Mutating a minibinder against a DUF4325 domain-containing protein

Our target was a DUF4325 domain-containing protein from Pseudomonadota.

Target sequence: MDVIRVVQDFHPRPAGRYPADGEGNGTTFRERFLLPALRNRTPVVVDLDGAPGYPSSFLEEAFGGLVREQVKPEVIREFLKFKYSQPGFKRYERRIWEHIDRASMVSN

Starting binder sequence: LKNLTPKEIKYGLLIADLMYGKSKNPEEIFKEIAKLTDEEFDRIYALALKYYPEFVAEEEAAQ

Here is the predicted structure of the unmutated complex.
Amino acid sequence: MDVIRVVQDFHPRPAGRYPADGEGNGTTFRERFLLPALRNRTPVVVDLDGAPGYPSSFLEEAFGGLVREQVKPEVIREFLKFKYSQPGFKRYERRIWEHIDRASMVSN
Amino acid sequence: LKNLTPKEIKYGLLIADLMYGKSKNPEEIFKEIAKLTDEEFDRIYALALKYYPEFVAEEEAAQ
């Protein structure tokens, strides 16, 4: 039910992994917005529109990091959805799922 | 800036324009940056973010 608008609710220029990299980093996004919803099994939609784009390091830390924080991949797939109107942003959703899948294999 | 390729400068300026909402036609910029590979985009985005003041200064000087 929650819609998280990355630009409006978090940061207009997502980048980096850790707080030392800047305020728009993947760790802060994961901890403030993703983990609370997913640990409670609350449906969450991430709206990607408005950003200039999404670096792989940000996506890997924010979303691959969910697996490292012990959120089960099946919970992520059930409760996490994406929204965007920009056609080129489909590649960011694809990379998000690739990061999650890759992190799941390493966590074994 | 000294070691940036012409491609990195071109696309870095486009991404910087998106970052600060200065573009009159952001859809055209999204179409242009979609031509980049994922690896190229990530590298150039990081350059635009890191060297933002220099990209803004070059854009203003070109006016």

Every structure and outcome here was predicted by computation, and none was measured in a lab.

We began with M to Q at position 19, in the binder's first helix, and the prediction suggested poorer binding. The methionine had rested against the target's R13 and P52. Glutamine is similar in length but polar, so it may have suited that surface less well, although the mutant could not be placed reliably enough to tell. The starting binder remained our working design.

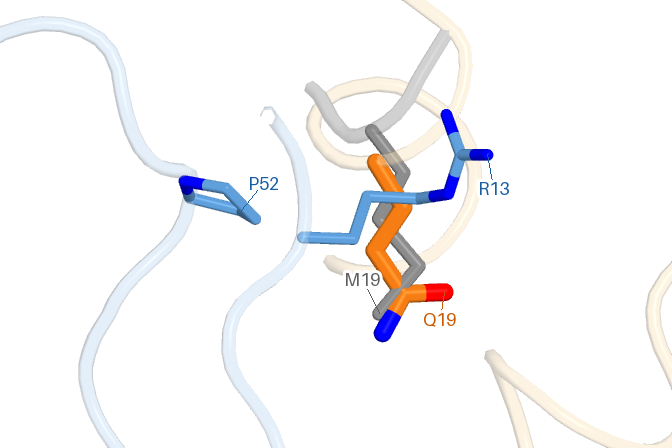
M to Q at position 19, with the old side chain in gray, the new one in orange, and target residues R13 and P52 in blue. These views use one predicted model apiece and draw its polar contacts as dashes; a bond that most other predictions lack is treated as absent in the text.

Round two changed I to M at position 33, in the second helix. Compared with the working design, predicted affinity was about the same. Isoleucine had only grazed the target's P52 and R91. Methionine made a backbone hydrogen bond to R91, which needs no particular side chain, and some packing shifted elsewhere. We kept isoleucine.

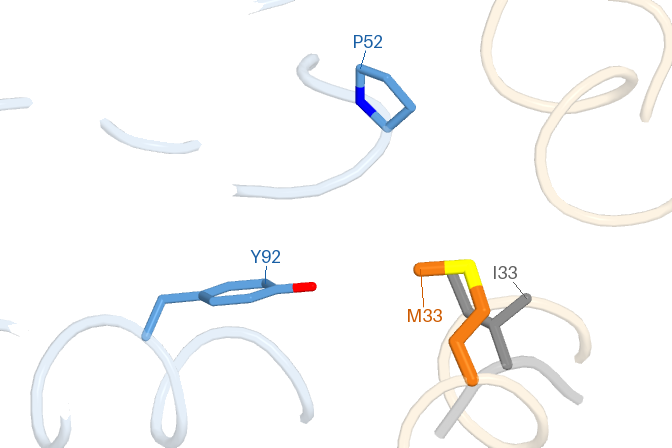
I to M at position 33, with target residues P52 and Y92.

Round three paired F to L at position 30 with L to E at position 36: a poorer binder, by prediction. The binder's F30, in the second helix, had lain against the target's P52, Q86 and F89, while its loop residue L36 only brushed target R91. No dependable complex emerged. Losing the broad ring was a plausible cause, but the added charge could also have mattered. Neither mutation stayed.

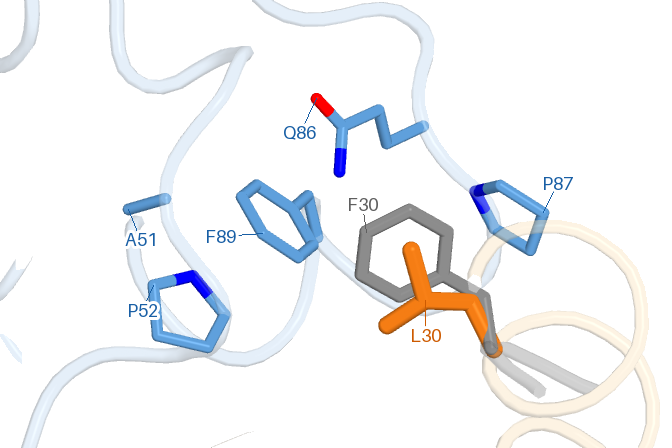
F to L at position 30, with target residues including P52, Q86 and F89.

In round four, modelling F to Y at position 30 suggested far better binding. Tyrosine preserved the ring's contacts with the target's P52, Q86 and F89 and added a hydrogen bond to the backbone of A51. Its hydroxyl probably supplied a polar anchor without sacrificing the packing. Y30 became part of the working design.

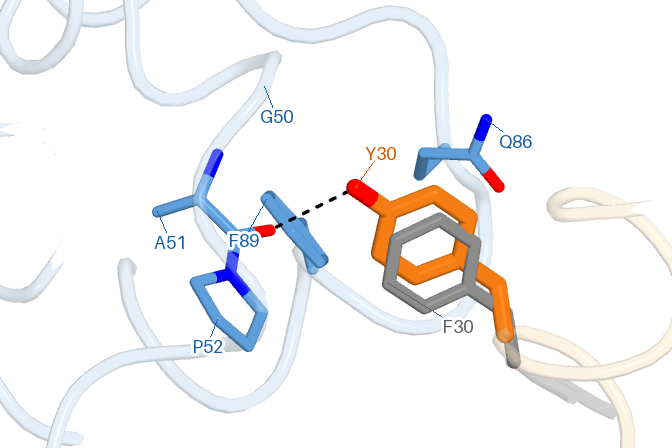
F to Y at position 30, with target residues including A51, P52, Q86 and F89.

Next came E to N at position 27, in the second helix, which showed a predicted loss of affinity against the working design. Both residues hydrogen-bonded to the target's Q86. Elsewhere, the binder's D38 lost its salt bridge to target R94, and a backbone bond to target R91 moved from binder I33 to A34. Those shifts or the missing negative charge may have been responsible. Glutamate stayed.

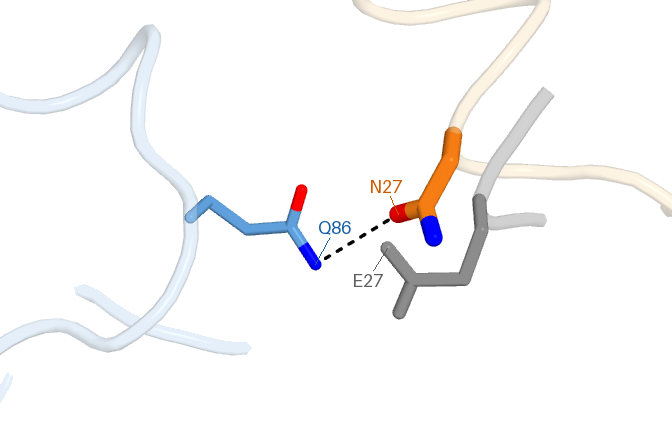
E to N at position 27, with target residue Q86.

Round six was F to Y at position 41, in the third helix: predicted to be a far poorer binder. Phenylalanine had nestled against the target's G53, Y54 and Y92, and the mutant had no trustworthy placement. Perhaps this site offered an extra hydroxyl neither room nor a partner. We kept phenylalanine.

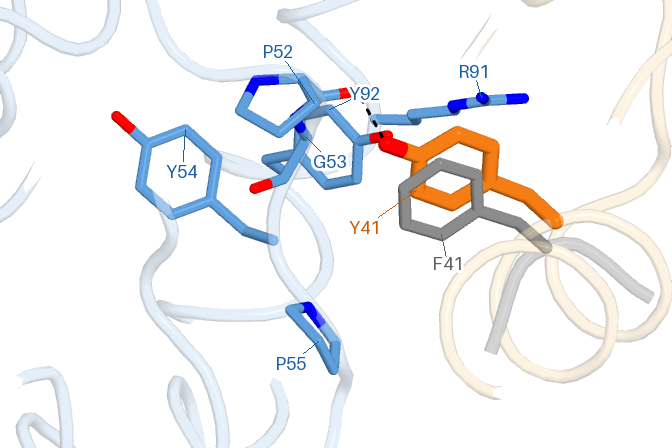
F to Y at position 41, with target residues including G53, Y54 and Y92.

Round seven tried F to H at position 41, and the calculation suggested poorer binding. Histidine touched the target's Y92 and hydrogen-bonded to it, but gave up G53 and Y54. The binder's E27 and Y30 each lost a contact too. Together with the tyrosine result, this implied a preference for a nonpolar ring, and F41 remained.

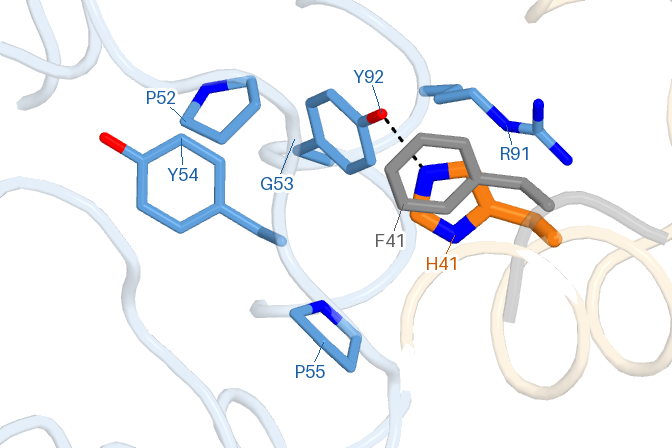
F to H at position 41, with target residues including G53, Y54 and Y92.

Round eight combined M to D at position 19 with E to I at position 27. Relative to the working design, predicted affinity fell steeply, and the binder sat differently. Its residue 19 left the target's R13 and P52 for P55, S56 and S57, while its residue 27 traded a hydrogen bond with target Q86 for packing against P52. Swapping greasy and charged character at both sites probably undermined the original arrangement. We dropped both.

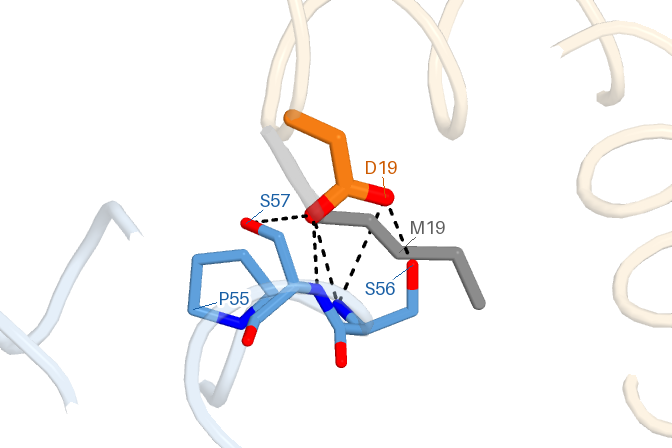
M to D at position 19, with the old binder laid onto the new pose beside target residues P55, S56 and S57.

Then came D to L at position 42, in the third helix: expected to be a much weaker binder. Aspartate had touched the target's P55 and S56 and hydrogen-bonded to the S56 backbone. Leucine kept only P55, and the binder's E27 also let go of target Q86. A hydrocarbon side chain cannot accept a hydrogen bond, which likely explained much of the loss. D42 stayed.

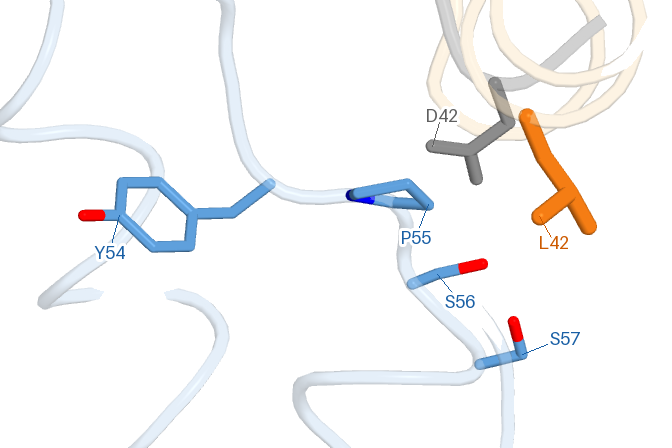
D to L at position 42, with target residues Y54, P55, S56 and S57.

In round ten, evaluating E to N at position 27 with Y to I at position 45 gave poorer predicted binding. The binder's Y45, in the third helix, had covered the target's P14, P52 and P55 and bonded to the P14 backbone. Isoleucine reached only G53 and P55, and the asparagine merely skimmed target Q86 and P87. Since that asparagine had already been unfavorable alone, the isoleucine's share was unclear. Neither was kept.

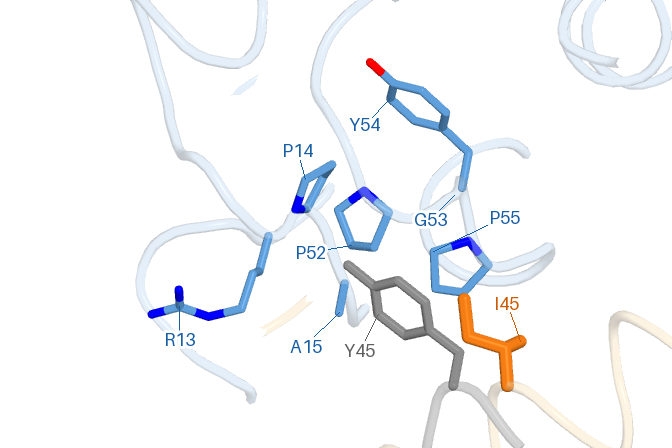
Y to I at position 45, with target residues including P14, P52, G53 and P55.

Round eleven made G to A at position 12 and Y to H at position 30. Beside the working design, this binder showed essentially no change in predicted affinity. Position 12, in the first helix, had no lasting target contact either way. Histidine lost the bond to target A51 but held P52, Q86 and F89 and added P87. The extra packing, or alanine's preference for helices, may have compensated. The working design stood.

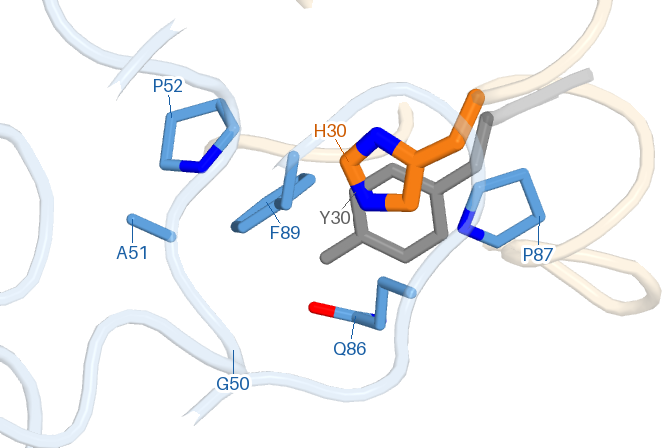
Y to H at position 30, with target residues including A51, P52, Q86, P87 and F89.

Round twelve was Y to V at position 45: computed to be a far poorer binder, with no convincing fit on the target. Valine is short and has no hydroxyl, so it presumably could neither span the target's P14, P52 and P55 nor replace the bond to the P14 backbone. We kept tyrosine.

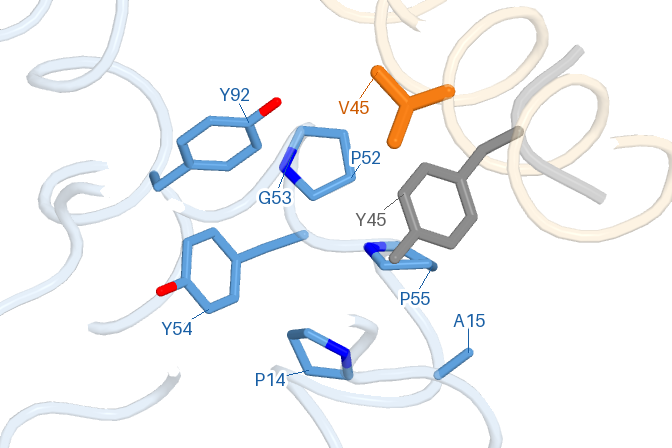
Y to V at position 45, with target residues including P14, P52 and P55.

In round thirteen, modelling I to V at position 33 suggested roughly unchanged binding. Both residues made the backbone hydrogen bond to the target's R91. As with methionine earlier, the exact hydrophobic side chain seemed to matter little, and isoleucine remained.

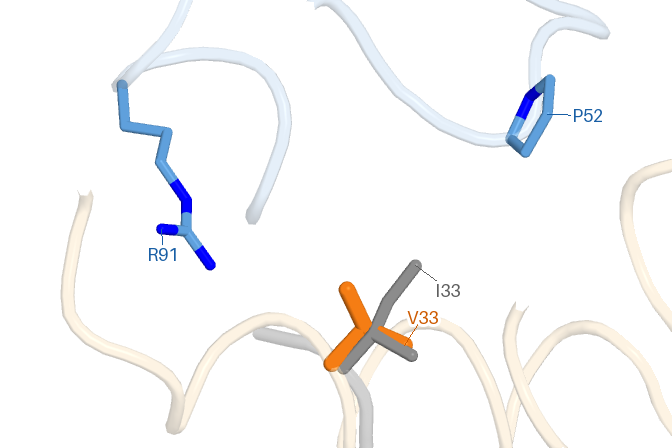
I to V at position 33, with target residues P52 and R91.

Round fourteen joined M to I at position 19 with Y to F at position 30. Against the working design, the pair showed a large predicted loss of affinity. Isoleucine still met the target's R13 and P52, and phenylalanine kept the ring packing but lost the bond to target A51. The binder's Y20 and D38 also parted from target R13 and R94, respectively. Undoing round four probably contributed, though the isoleucine's effect was not isolated. Both were set aside.

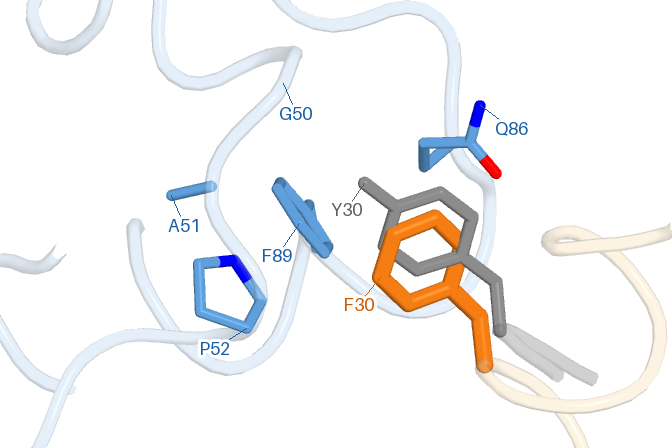
Y to F at position 30, with target residues including A51, P52, Q86 and F89.

Round fifteen brought L to M at position 1 and E to I at position 59: predicted to be a far better binder. Neither site, at the start of the chain and in the third helix, had a steady target contact before or after. The only contact change was that binder Y20 left target R13, so the contacts did not explain the gain. Both mutations entered the working design, with no way to divide the credit.

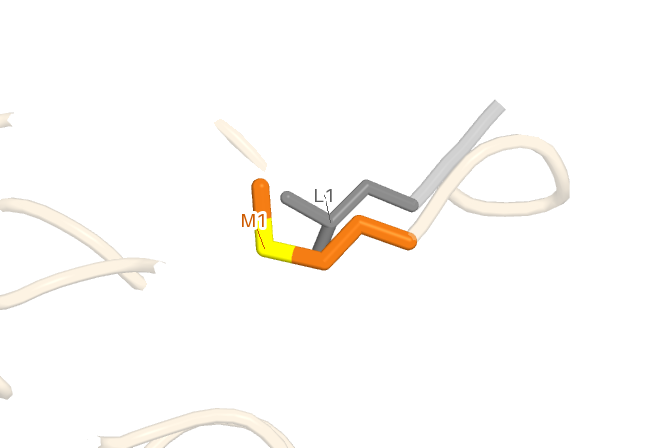
L to M at position 1, with no target residue close enough to be drawn.

For round sixteen, K to F at position 7 with E to D at position 27, the prediction suggested about the same binding. Position 7, in the first helix, made no stable contact with either residue. Aspartate kept the hydrogen bond to the target's Q86 and, unlike asparagine, the negative charge, which hinted that charge mattered there. We carried neither forward.

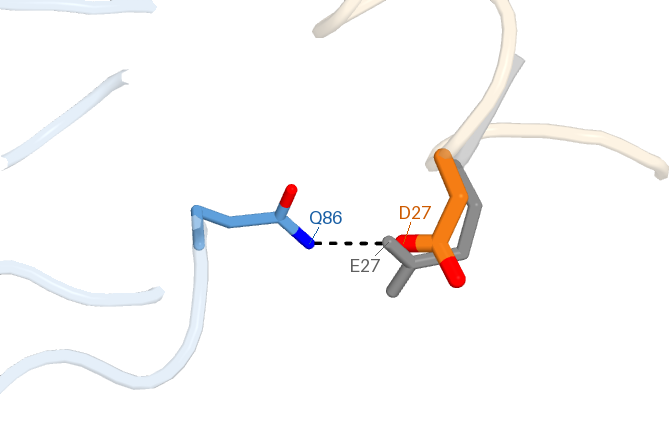
E to D at position 27, with target residue Q86.

Round seventeen was Y to F at position 30 with A to D at position 34: expected to bind far more poorly than the working design. Alanine, in the second helix, had hardly reached the target's G88 and R91, whereas aspartate formed a salt bridge and a backbone bond with R91. Yet the binder's I33 and L36 lost their backbone bonds to that arginine, and the bonds to target A51 and Q86 disappeared. The new salt bridge apparently could not cover those losses, and the pair was dropped.

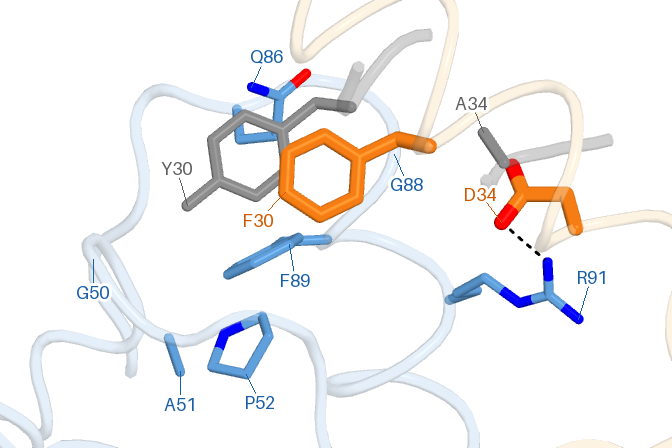
Y to F at position 30 and A to D at position 34, with target residues including A51, Q86, F89 and R91.

The best design overall was therefore the one from round fifteen, predicted to bind far better than the start. It carried L to M at position 1, F to Y at position 30 and E to I at position 59.

Final binder sequence: MKNLTPKEIKYGLLIADLMYGKSKNPEEIYKEIAKLTDEEFDRIYALALKYYPEFVAEIEAAQ

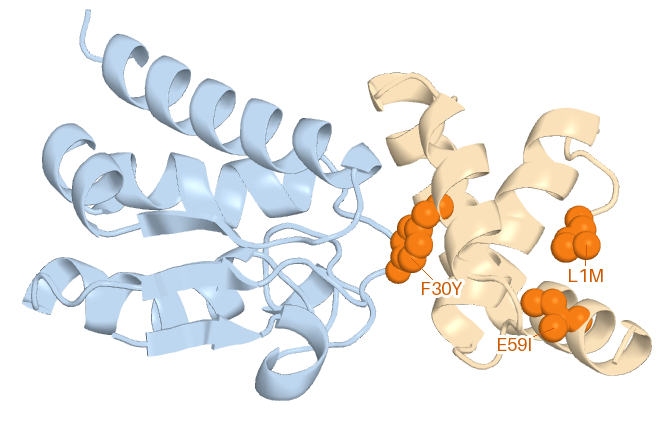
The whole final complex, with the target in pale blue, the binder in pale orange, and side chains that differ from the start as orange spheres.

So what did this target want from a binder? The predictions favored three aromatic side chains: tyrosine at 30, covering target P52, Q86 and F89 and bonding to the A51 backbone; phenylalanine at 41, against target G53, Y54 and Y92; and tyrosine at 45, across the target's prolines. They also favored methionine at 19 beside target R13 and P52, aspartate at 42 for the target's S56 backbone, and an acidic residue at 27 near target Q86. The binder's D38 paired with target R91, R94 and R95, though it was never varied.

Position 33 tolerated other hydrophobic residues, and the binder's M1 and I59 were favored together for reasons the interface did not reveal. The predictions argued against adding polarity at 19 or 41, removing the charge at 27 or 42, shrinking 45, or returning to phenylalanine at 30.